# Swaps in a minibinder against a putative lumazine-binding protein

The target is a putative lumazine-binding protein from bacteria.

Target sequence: MTVLTAETNIRILLQAYFDGLYTSDAQMLERVFHPHALYATAVDGQLVQRNMQDYLEVIRQRTSPASRHEPRTDLILQLEVLGPHTAFAKVQCSIAERHFTDLLSLVRVDGHWQIMAKVFHYEPLGVASCTS

Starting binder sequence: MSEEELKKEIKEELKKYFYVELEVKNKEYLVAYFTSSKKWQLVIYDENGKEDEEIKDFPDLEELVKVILK

Structure prediction before any mutation:
Amino acid sequence: MTVLTAETNIRILLQAYFDGLYTSDAQMLERVFHPHALYATAVDGQLVQRNMQDYLEVIRQRTSPASRHEPRTDLILQLEVLGPHTAFAKVQCSIAERHFTDLLSLVRVDGHWQIMAKVFHYEPLGVASCTS
Amino acid sequence: MSEEELKKEIKEELKKYFYVELEVKNKEYLVAYFTSSKKWQLVIYDENGKEDEEIKDFPDLEELVKVILK
């Protein structure tokens, strides 16, 4: 059994995920995500869904958090290896004054862990439990 | 296996995947390149998988591969 190896590999992949978001590195993120990965959220009850090509283009076009010198708040809240090929992670980061919580499903295909689904929620970055 | 052959294998795998797993002389390794920090990362796994893994950073692949082939 290689549960500890899987956790280590996934934590390294998640570091690349956080770095790729922070620096807007679409090339690195392309290798972190499976090519058929799903990206989804809802804004005011409306679905926002992208395939990987569209999501990576959003990353390519934006001004990076790094160029704005934004503080990093990256955190892995949960990491669960469900079997030799399936895992789940709940992670947090902050980008552009928004606090993101990401639900990441991961698969191991051809000997490599990659993110297969990103479903997320965000809130304005501010003091906890304060209005506005 | 030569340093050049191992470097080529690593670079080919990294074209599609973020990392490569290797077994050399009954030891397991992970190699990745982080473009954000411009450093190569080597993870050396414990032989039985029961101990904390050793993680080392290198400015270039040549030095990393020398550790694997030592």
């Amino acid at each position: 059994m290689t549960v500890l190896t899987a956790e280590t590999n996934i934590r390294i992949l998640l570091q690349a995920y956080f770095d790729g978001l922070y620096t807007s590195d679409a090339q690195m993120l392309e290798r972190v995500f499976h090519p058929h990965a799903l990206y989804a959220t809802a804004v005011d009850g409306q679905l926002v869904q992208r395939n990987m090509q569209d999501y990576l283009e959003v990353i390519r076009q934006r001004t990076s958090p790094a160029s704005r010198h934004e503080p990093r708040t990256d955190l892995i809240l949960q990491l669960e290896v469900l079997g030799p090929h399936t895992a789940f992670a709940k992670v947090q980061c902050s980008i552009a004054e928004r606090h993101f919580t990401d639900l990441l499903s991961l698969v191991r295909v051809d000997g490599h862990w990659q993110i297969m689904a990103k479903v997320f929620h965000y809130e304005p970055l501010g003091v906890a439990s304060c209005t506005s | 296996m030569s340093e050049e052959e191992l470097k080529k294998e690593i670079k080919e795998e990294l074209k599609k995947y973020f990392y490569v797993e290797l077994e050399v002389k009954n030891k397991e390794y992970l190699v990745a390149y982080f473009t954000s920090s411009k450093k190569w990362q080597l993870v050396i796994y414990d032989e039985n998988g029961k101990e904390d893994e050793e993680i080392k950073d290198f400015p270039d692949l040549e030095e990393l591969v020398k550790v694997i082939l030592k």

Every structure and every effect on binding described here is computed, and none has been measured.

## Design 1: K7->I/F18->A/Y45->F

What K7->I/F18->A/Y45->F produces is tighter predicted binding than the starting sequence. In a binder loop, F18 lies against target L13, A16, M28 and R31, whereas the small A18 meets V32. On the third strand, F45 keeps the ring contact with target T5 and T8 but gives up the tyrosine's hydrogen bond to N9. Position 7, in the first helix, has no lasting contact before or after.

Elsewhere, binder F34 and S36 gain contacts with target D19, while binder E21 loses its salt bridge to target R108 and binder E53 leaves target T8. The binder may be settling differently, but no single swap can take the credit. All three carry forward as the baseline.

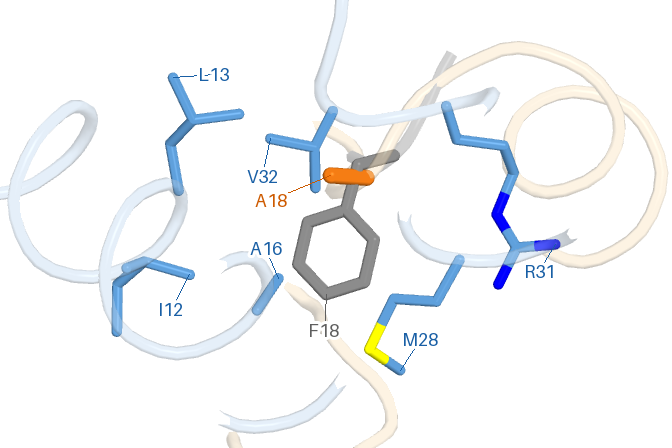
F18->A, with the old side chain in gray, the new one in orange, and target I12, L13, A16, M28, R31 and V32 in blue. Each close-up shows one of several predicted models, with close polar atoms joined by dashes; the text goes by what most predictions agree on, which may be fewer bonds.

## Design 2: F34->E

Relative to the baseline, F34->E lowers predicted affinity. On the binder's second strand, F34 covers target Q15, A16 and D19. Glutamate keeps only the packing with Q15 and brings a negative charge close to D19. Hydrogen bonds from binder S36 to target D19 and from binder T35 to target D25 also disappear. Lost ring packing and charge repulsion are both plausible causes, and F34 stays.

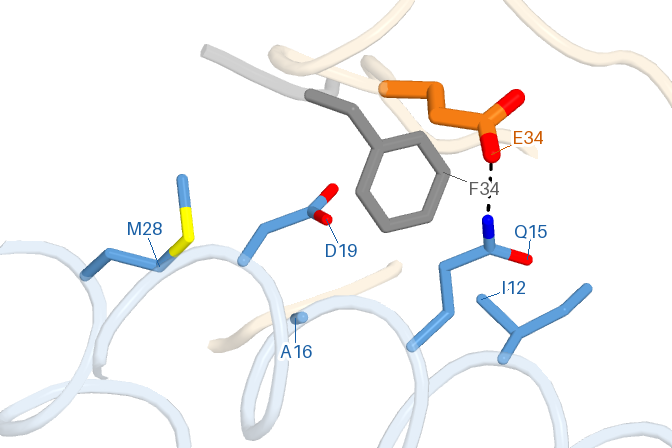
F34->E beside target I12, Q15, A16, D19 and M28.

## Design 3: T35->I

T35->I in the binder is expected to raise affinity for the target. The loop threonine hydrogen-bonds to target D25. Isoleucine instead rests against target T23, D25 and M28, and its backbone hydrogen-bonds to D19. Broader nonpolar contact appears to be worth more here than the hydroxyl's bond. I35 joins the baseline.

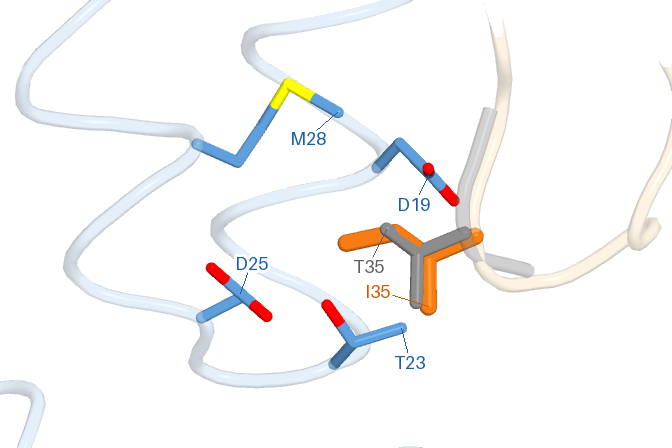
T35->I beside target D19, T23, D25 and M28.

## Design 4: Y19->F/L30->M/F34->L

Y19->F/L30->M/F34->L is predicted to render the binder far less potent at binding the target. In the baseline, the binder's loop residue Y19 touches target N9, I12 and H112 and hydrogen-bonds to the W113 backbone, a bond that phenylalanine's side chain cannot make. On the binder's second strand, L30 meets target T8 and N9, and F34 covers the patch around target A16. The variant cannot be placed reliably on the target, so its contacts are unknown and the blame cannot be divided. None of the swaps is kept.

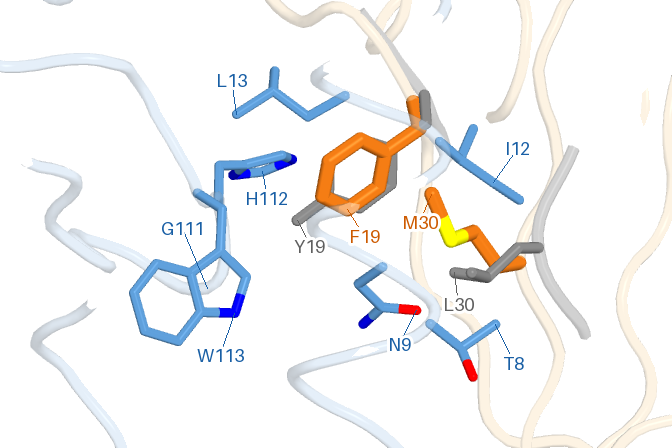
Y19->F/L30->M with nearby target residues, including T8, N9, I12, H112 and W113.

## Design 5: E13->K/Y17->E/Y19->M

The prediction for E13->K/Y17->E/Y19->M is a much worse binder. In the binder's first helix, E13 hydrogen-bonds to target H112, while K13 finds no stable partner. In the following loop, E17 still touches target H112 and adds a backbone hydrogen bond to R31. Binder M19 lies against target N9, I12 and L13 but lacks the tyrosine's bonds to H112 and W113. A weakened polar network around H112 is a likely explanation, though the swaps are not separated. The baseline stands.

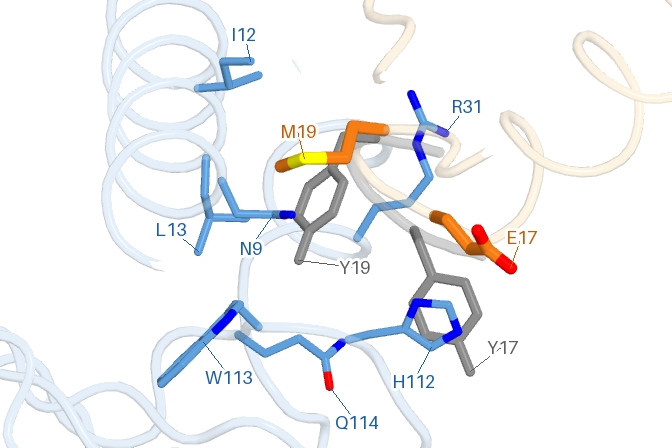
Y17->E/Y19->M with target N9, I12, L13, R31, H112, W113 and Q114.

## Design 6: D46->S

What D46->S produces is essentially unaltered predicted binding. Neither residue at this binder loop position holds a contact with the target, so the charge seems dispensable. Binder L30 shifts from target T8 to I12, and binder Y19 leaves I12, with no evident consequence. D46 is retained.

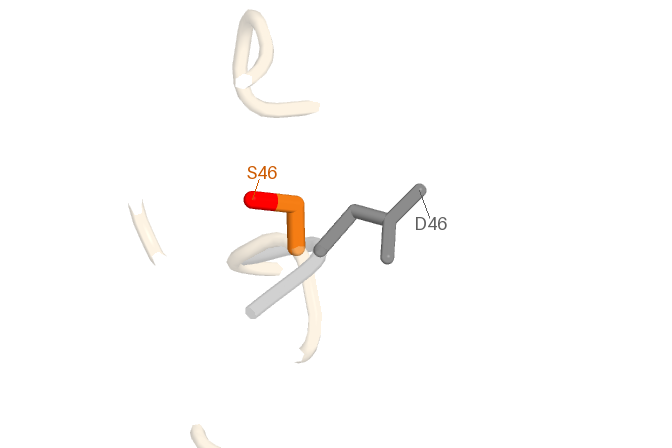
D46->S, with no target residue near enough to be drawn.

## Design 7: D52->S

Set against the baseline, D52->S keeps predicted affinity about level. D52, on the binder's fourth strand, has no persistent target contact, and serine only grazes target L4. A new contact between binder Y17 and target Q114 brings no clear benefit. The swap is not adopted.

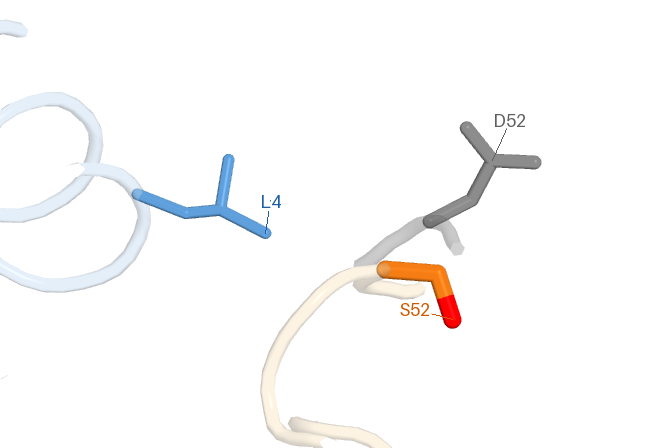
D52->S near target L4.

## Design 8: A18->E

A18->E in the binder is expected to lower affinity sharply. The loop alanine touches target V32, whereas glutamate reaches A16, M28 and R31 and forms a salt bridge with R31. However, the backbone of binder L14 loses its hydrogen bond to that arginine, and binder F34 slides from target A16 and D19 toward I12. A carboxylate in this partly nonpolar spot, together with the disturbed neighbors, probably costs more than the salt bridge returns. A18 stays.

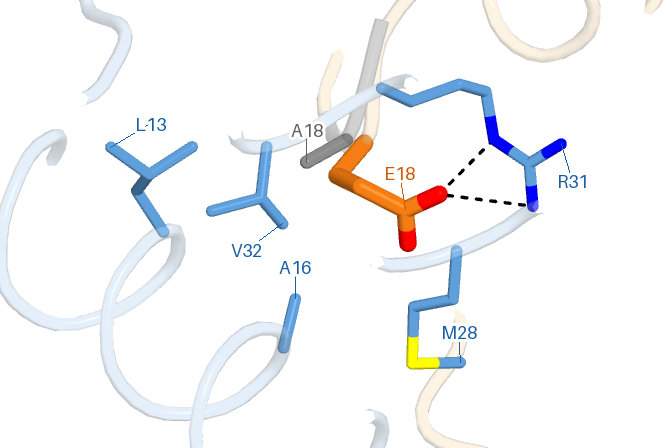
A18->E among target L13, A16, M28, R31 and V32.

## Design 9: Q41->T

Q41->T renders the binder more potent in its predicted binding. On the third strand, glutamine skims target I12 and Q15, and threonine skims only I12, so the direct contacts do not explain the gain. Nearby, binder V43 gains contact with target T8, binder L30 moves from T8 to target I12, and binder G49 forms a backbone-to-backbone hydrogen bond with target T5. Threonine generally suits strands, and the effect may be indirect. T41 enters the baseline.

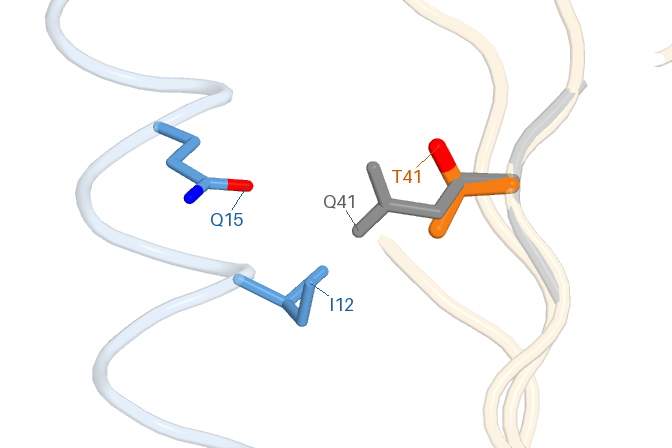
Q41->T near target I12 and Q15.

## Design 10: T41->L/V43->A/E51->L

By prediction, T41->L/V43->A/E51->L makes a worse binder. On the third strand, L41 only brushes target Q15, and A43 reduces valine's packing against target T8 to a faint touch on T8 and I12. In the next binder loop, L51 rests on target T8 but gives up glutamate's hydrogen bond to it and the salt bridge to R11. This design alone cannot show which loss matters, and it is set aside.

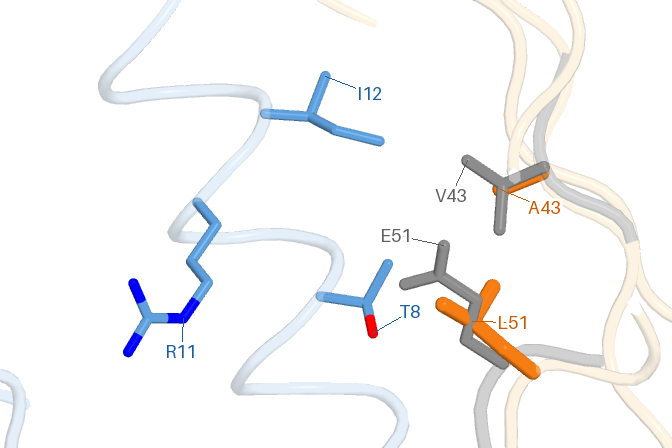
V43->A/E51->L with target T8, R11 and I12.

## Design 11: K15->Q/L30->Y/F34->D

What K15->Q/L30->Y/F34->D produces is far weaker predicted binding. In the baseline, the binder's helical K15 just reaches target R31, its L30 sits against target N9 and I12, and its F34 covers target Q15, A16 and D19. No dependable bound arrangement emerges for the variant. Aspartate at 34 may repeat glutamate's trouble near D19, and tyrosine may crowd position 30, but neither effect is isolated. The baseline is unchanged.

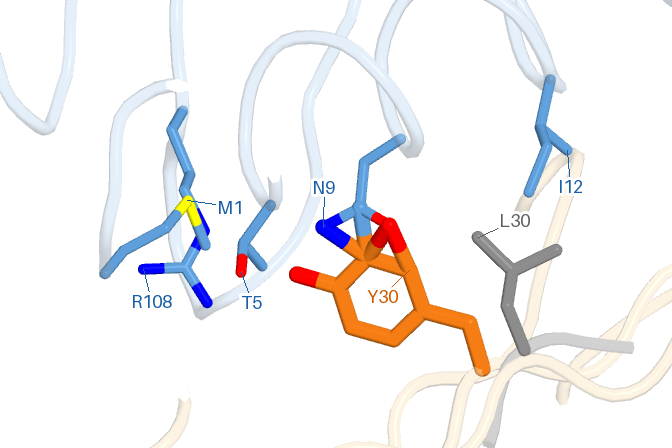
L30->Y with target M1, T5, N9, I12 and R108.

## Design 12: V43->A

Compared with the baseline, V43->A lowers computed affinity. Valine on the binder's third strand presses against target T8, which alanine hardly reaches. The backbone bond from binder G49 to target T5 and the salt bridge from binder E51 to target R11 are also lost, suggesting that valine helps seat the adjoining loop. This swap could account for the decline in design 10. V43 stays.

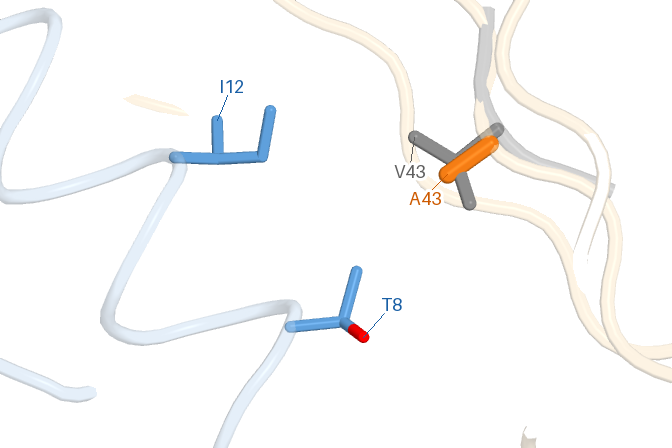
V43->A beside target T8 and I12.

## Design 13: E51->M

E51->M in the binder is expected to leave affinity about intact. Methionine replaces the loop glutamate's hydrogen bond to target T8 and salt bridge to R11 with simple packing against T8. Either that packing compensates, or the polar bonds add little, as is common where water competes for them. E51 remains in the baseline.

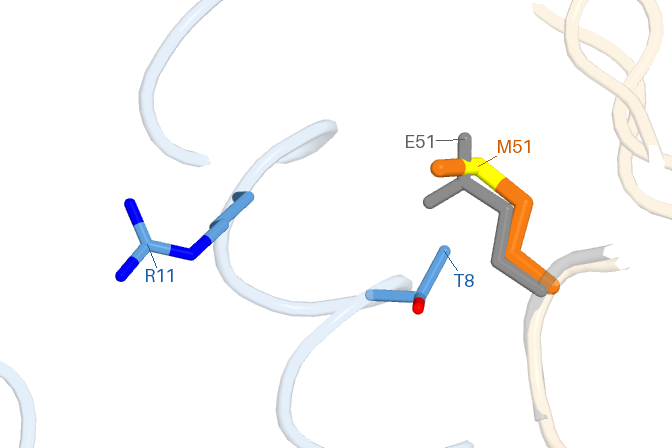
E51->M beside target T8 and R11.

## Design 14: L30->T

L30->T leaves the modelled binder neither clearly more nor less potent at binding. Leucine on the second strand lies against target N9 and I12, while threonine keeps the I12 contact and hydrogen-bonds to N9. Binder A18 gains contact with target V32, and binder Y19 with target I12 and L13, without a net benefit. The position seems to tolerate a smaller, more polar residue, but L30 is retained.

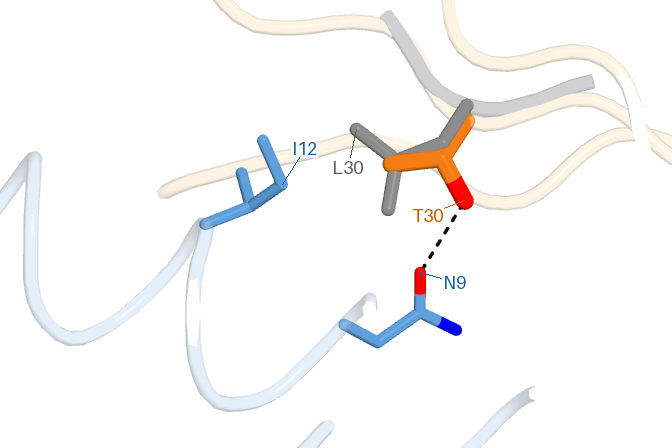
L30->T beside target N9 and I12.

## Design 15: F34->L/N48->L/E51->D

The computed verdict on F34->L/N48->L/E51->D is a much worse binder. L34 on the second strand keeps target Q15 but loses A16 and D19, and its neighbor I35 comes away from target T23 and D25. In the binder loop after the third strand, L48 loses asparagine's slight touch on target T2, and D51 meets target L4 in place of T8 and R11. Binder G49 also loses its backbone bond to target T5.

Since position 51 tolerates methionine, the missing ring at 34 is the leading suspect, although leucine is never tested there alone. None of these swaps carries forward.

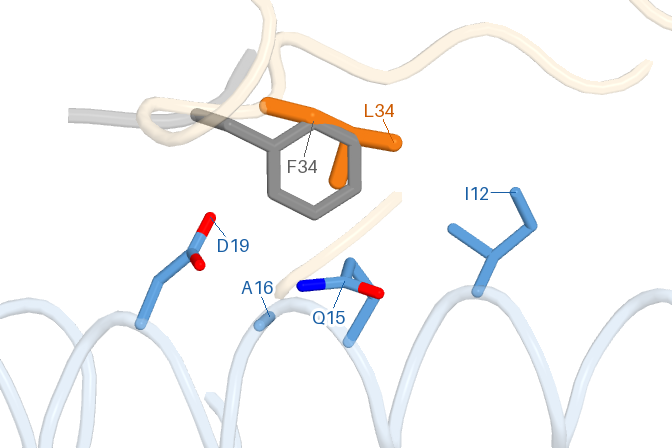
F34->L beside target I12, Q15, A16 and D19.

## Design 16: I10->V

What I10->V produces is much the same predicted binding. This position in the binder's first helix makes no sustained target contact with either residue, and shortening it changes no other interface contact. The baseline keeps I10.

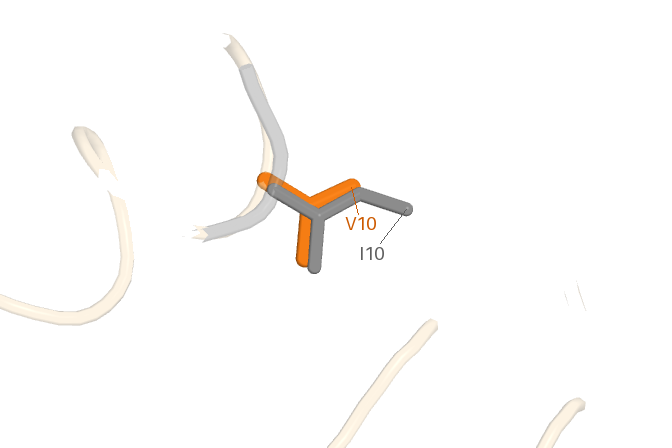
I10->V, with no target residue close enough to appear.

## Design 17: I35->K

Against the baseline, I35->K lowers predicted affinity. Lysine preserves the loop's backbone hydrogen bond to target D19 but loses isoleucine's contacts with T23, D25 and M28. It forms no salt bridge despite the nearby aspartates. Farther away, binder E13 releases target H112, and binder G49 loses its backbone bond to target T5. Nonpolar packing appears to serve this patch better than an opposing charge, and I35 stays.

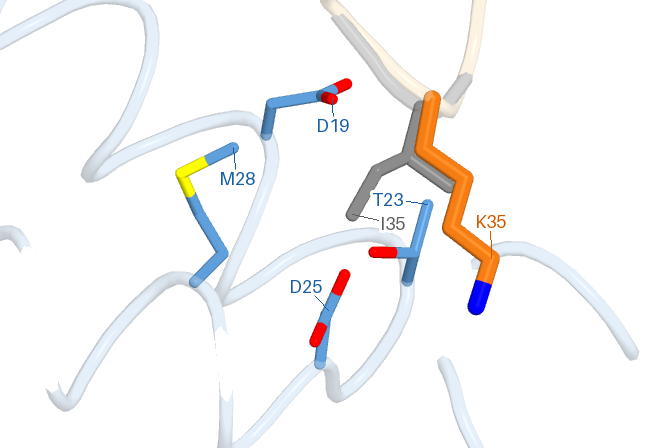
I35->K with target D19, T23, D25 and M28.

## Design 18: I35->T

I35->T, which restores the binder's starting residue, is expected to lower affinity. Threonine keeps the backbone bond to target D19, touches T23 and hydrogen-bonds to D25, but does not reach M28. This agrees with design 3 and suggests again that the hydroxyl's bond cannot replace isoleucine's larger nonpolar surface. The baseline is unchanged.

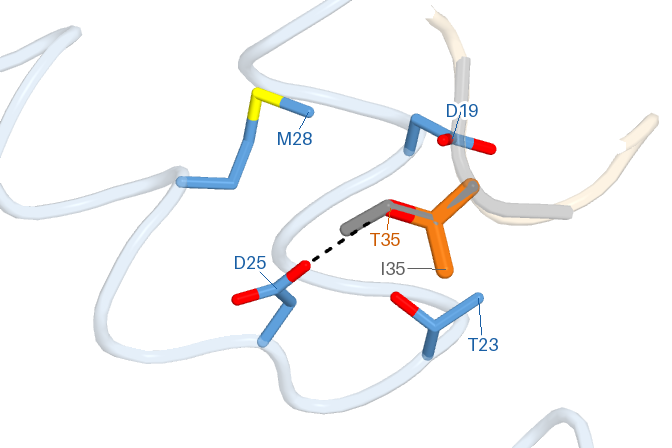
I35->T with target D19, T23, D25 and M28.

## Design 19: I10->V/T41->L/K70->Q

I10->V/T41->L/K70->Q is predicted to leave the binder about equally potent at binding. Helical position 10 and terminal position 70 have no stable target contact before or after. On the third strand, L41 makes fuller contact with target I12 than threonine does, and binder A18 gains contact with target V32. Leucine's apparent acceptability argues that position 41 does not strictly need a small side chain or a hydroxyl. These swaps are not adopted.

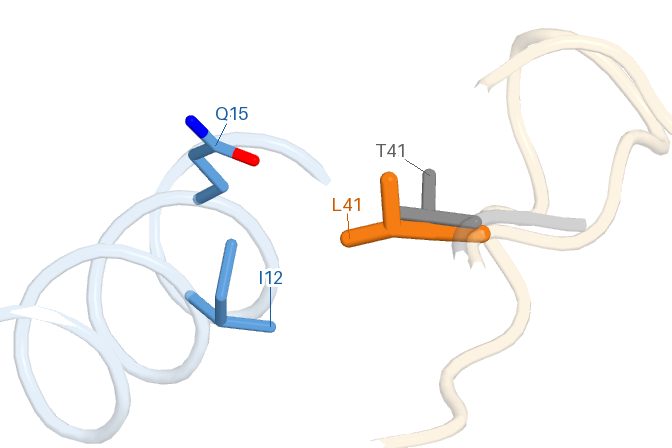
T41->L near target I12 and Q15.

## The resulting binder: K7->I/F18->A/T35->I/Q41->T/Y45->F

The best overall is design 9, which includes the swaps from designs 1 and 3. It is predicted to bind far better than the starting binder, and its interface is modelled with confidence.

Final binder sequence: MSEEELIKEIKEELKKYAYVELEVKNKEYLVAYFISSKKWTLVIFDENGKEDEEIKDFPDLEELVKVILK

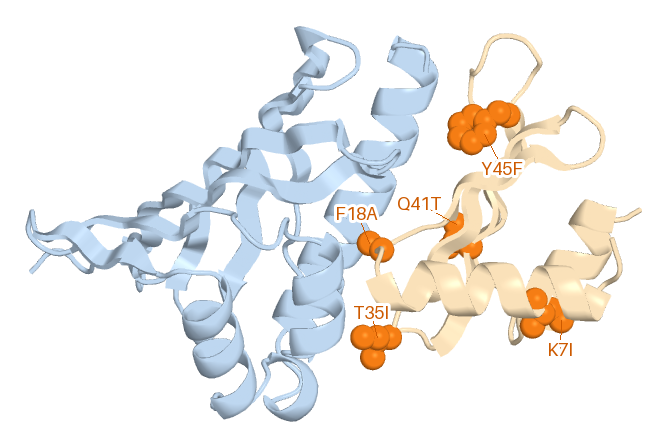
The whole final complex, with the target in pale blue, the binder in pale orange, and side chains that differ from the start as orange spheres.

## What this target wants from a binder

The predictions most clearly favor nonpolar packing around target D19. That means phenylalanine at binder position 34, over target Q15, A16 and D19, and isoleucine at 35, against target T23, D25 and M28. Binder S36 and the backbone of I35 supply the hydrogen bonds to D19. Every design that replaces F34 fares worse, though only glutamate is tested alone.

Along the target's first helix, the predictions favor valine over alanine at binder position 43, against target T8. Binder F45 packs beside it, and the backbone of binder G49 bonds to target T5. Around target H112 and W113, they favor keeping the binder's acidic E13 and its tyrosines Y17 and Y19, although that evidence comes from combined swaps. Alanine at binder position 18 is preferred to glutamate, and threonine at 41 to glutamine.

The swaps to avoid, by these predictions, are glutamate at binder position 18 or 34, lysine or threonine at 35, and alanine at 43. There is room for threonine at 30, methionine at 51, valine at 10 and serine at 46 or 52. Salt bridges are a poor guide here: gaining one to target R31 accompanies a large predicted loss, while giving up one to target R11 can leave predicted binding about the same.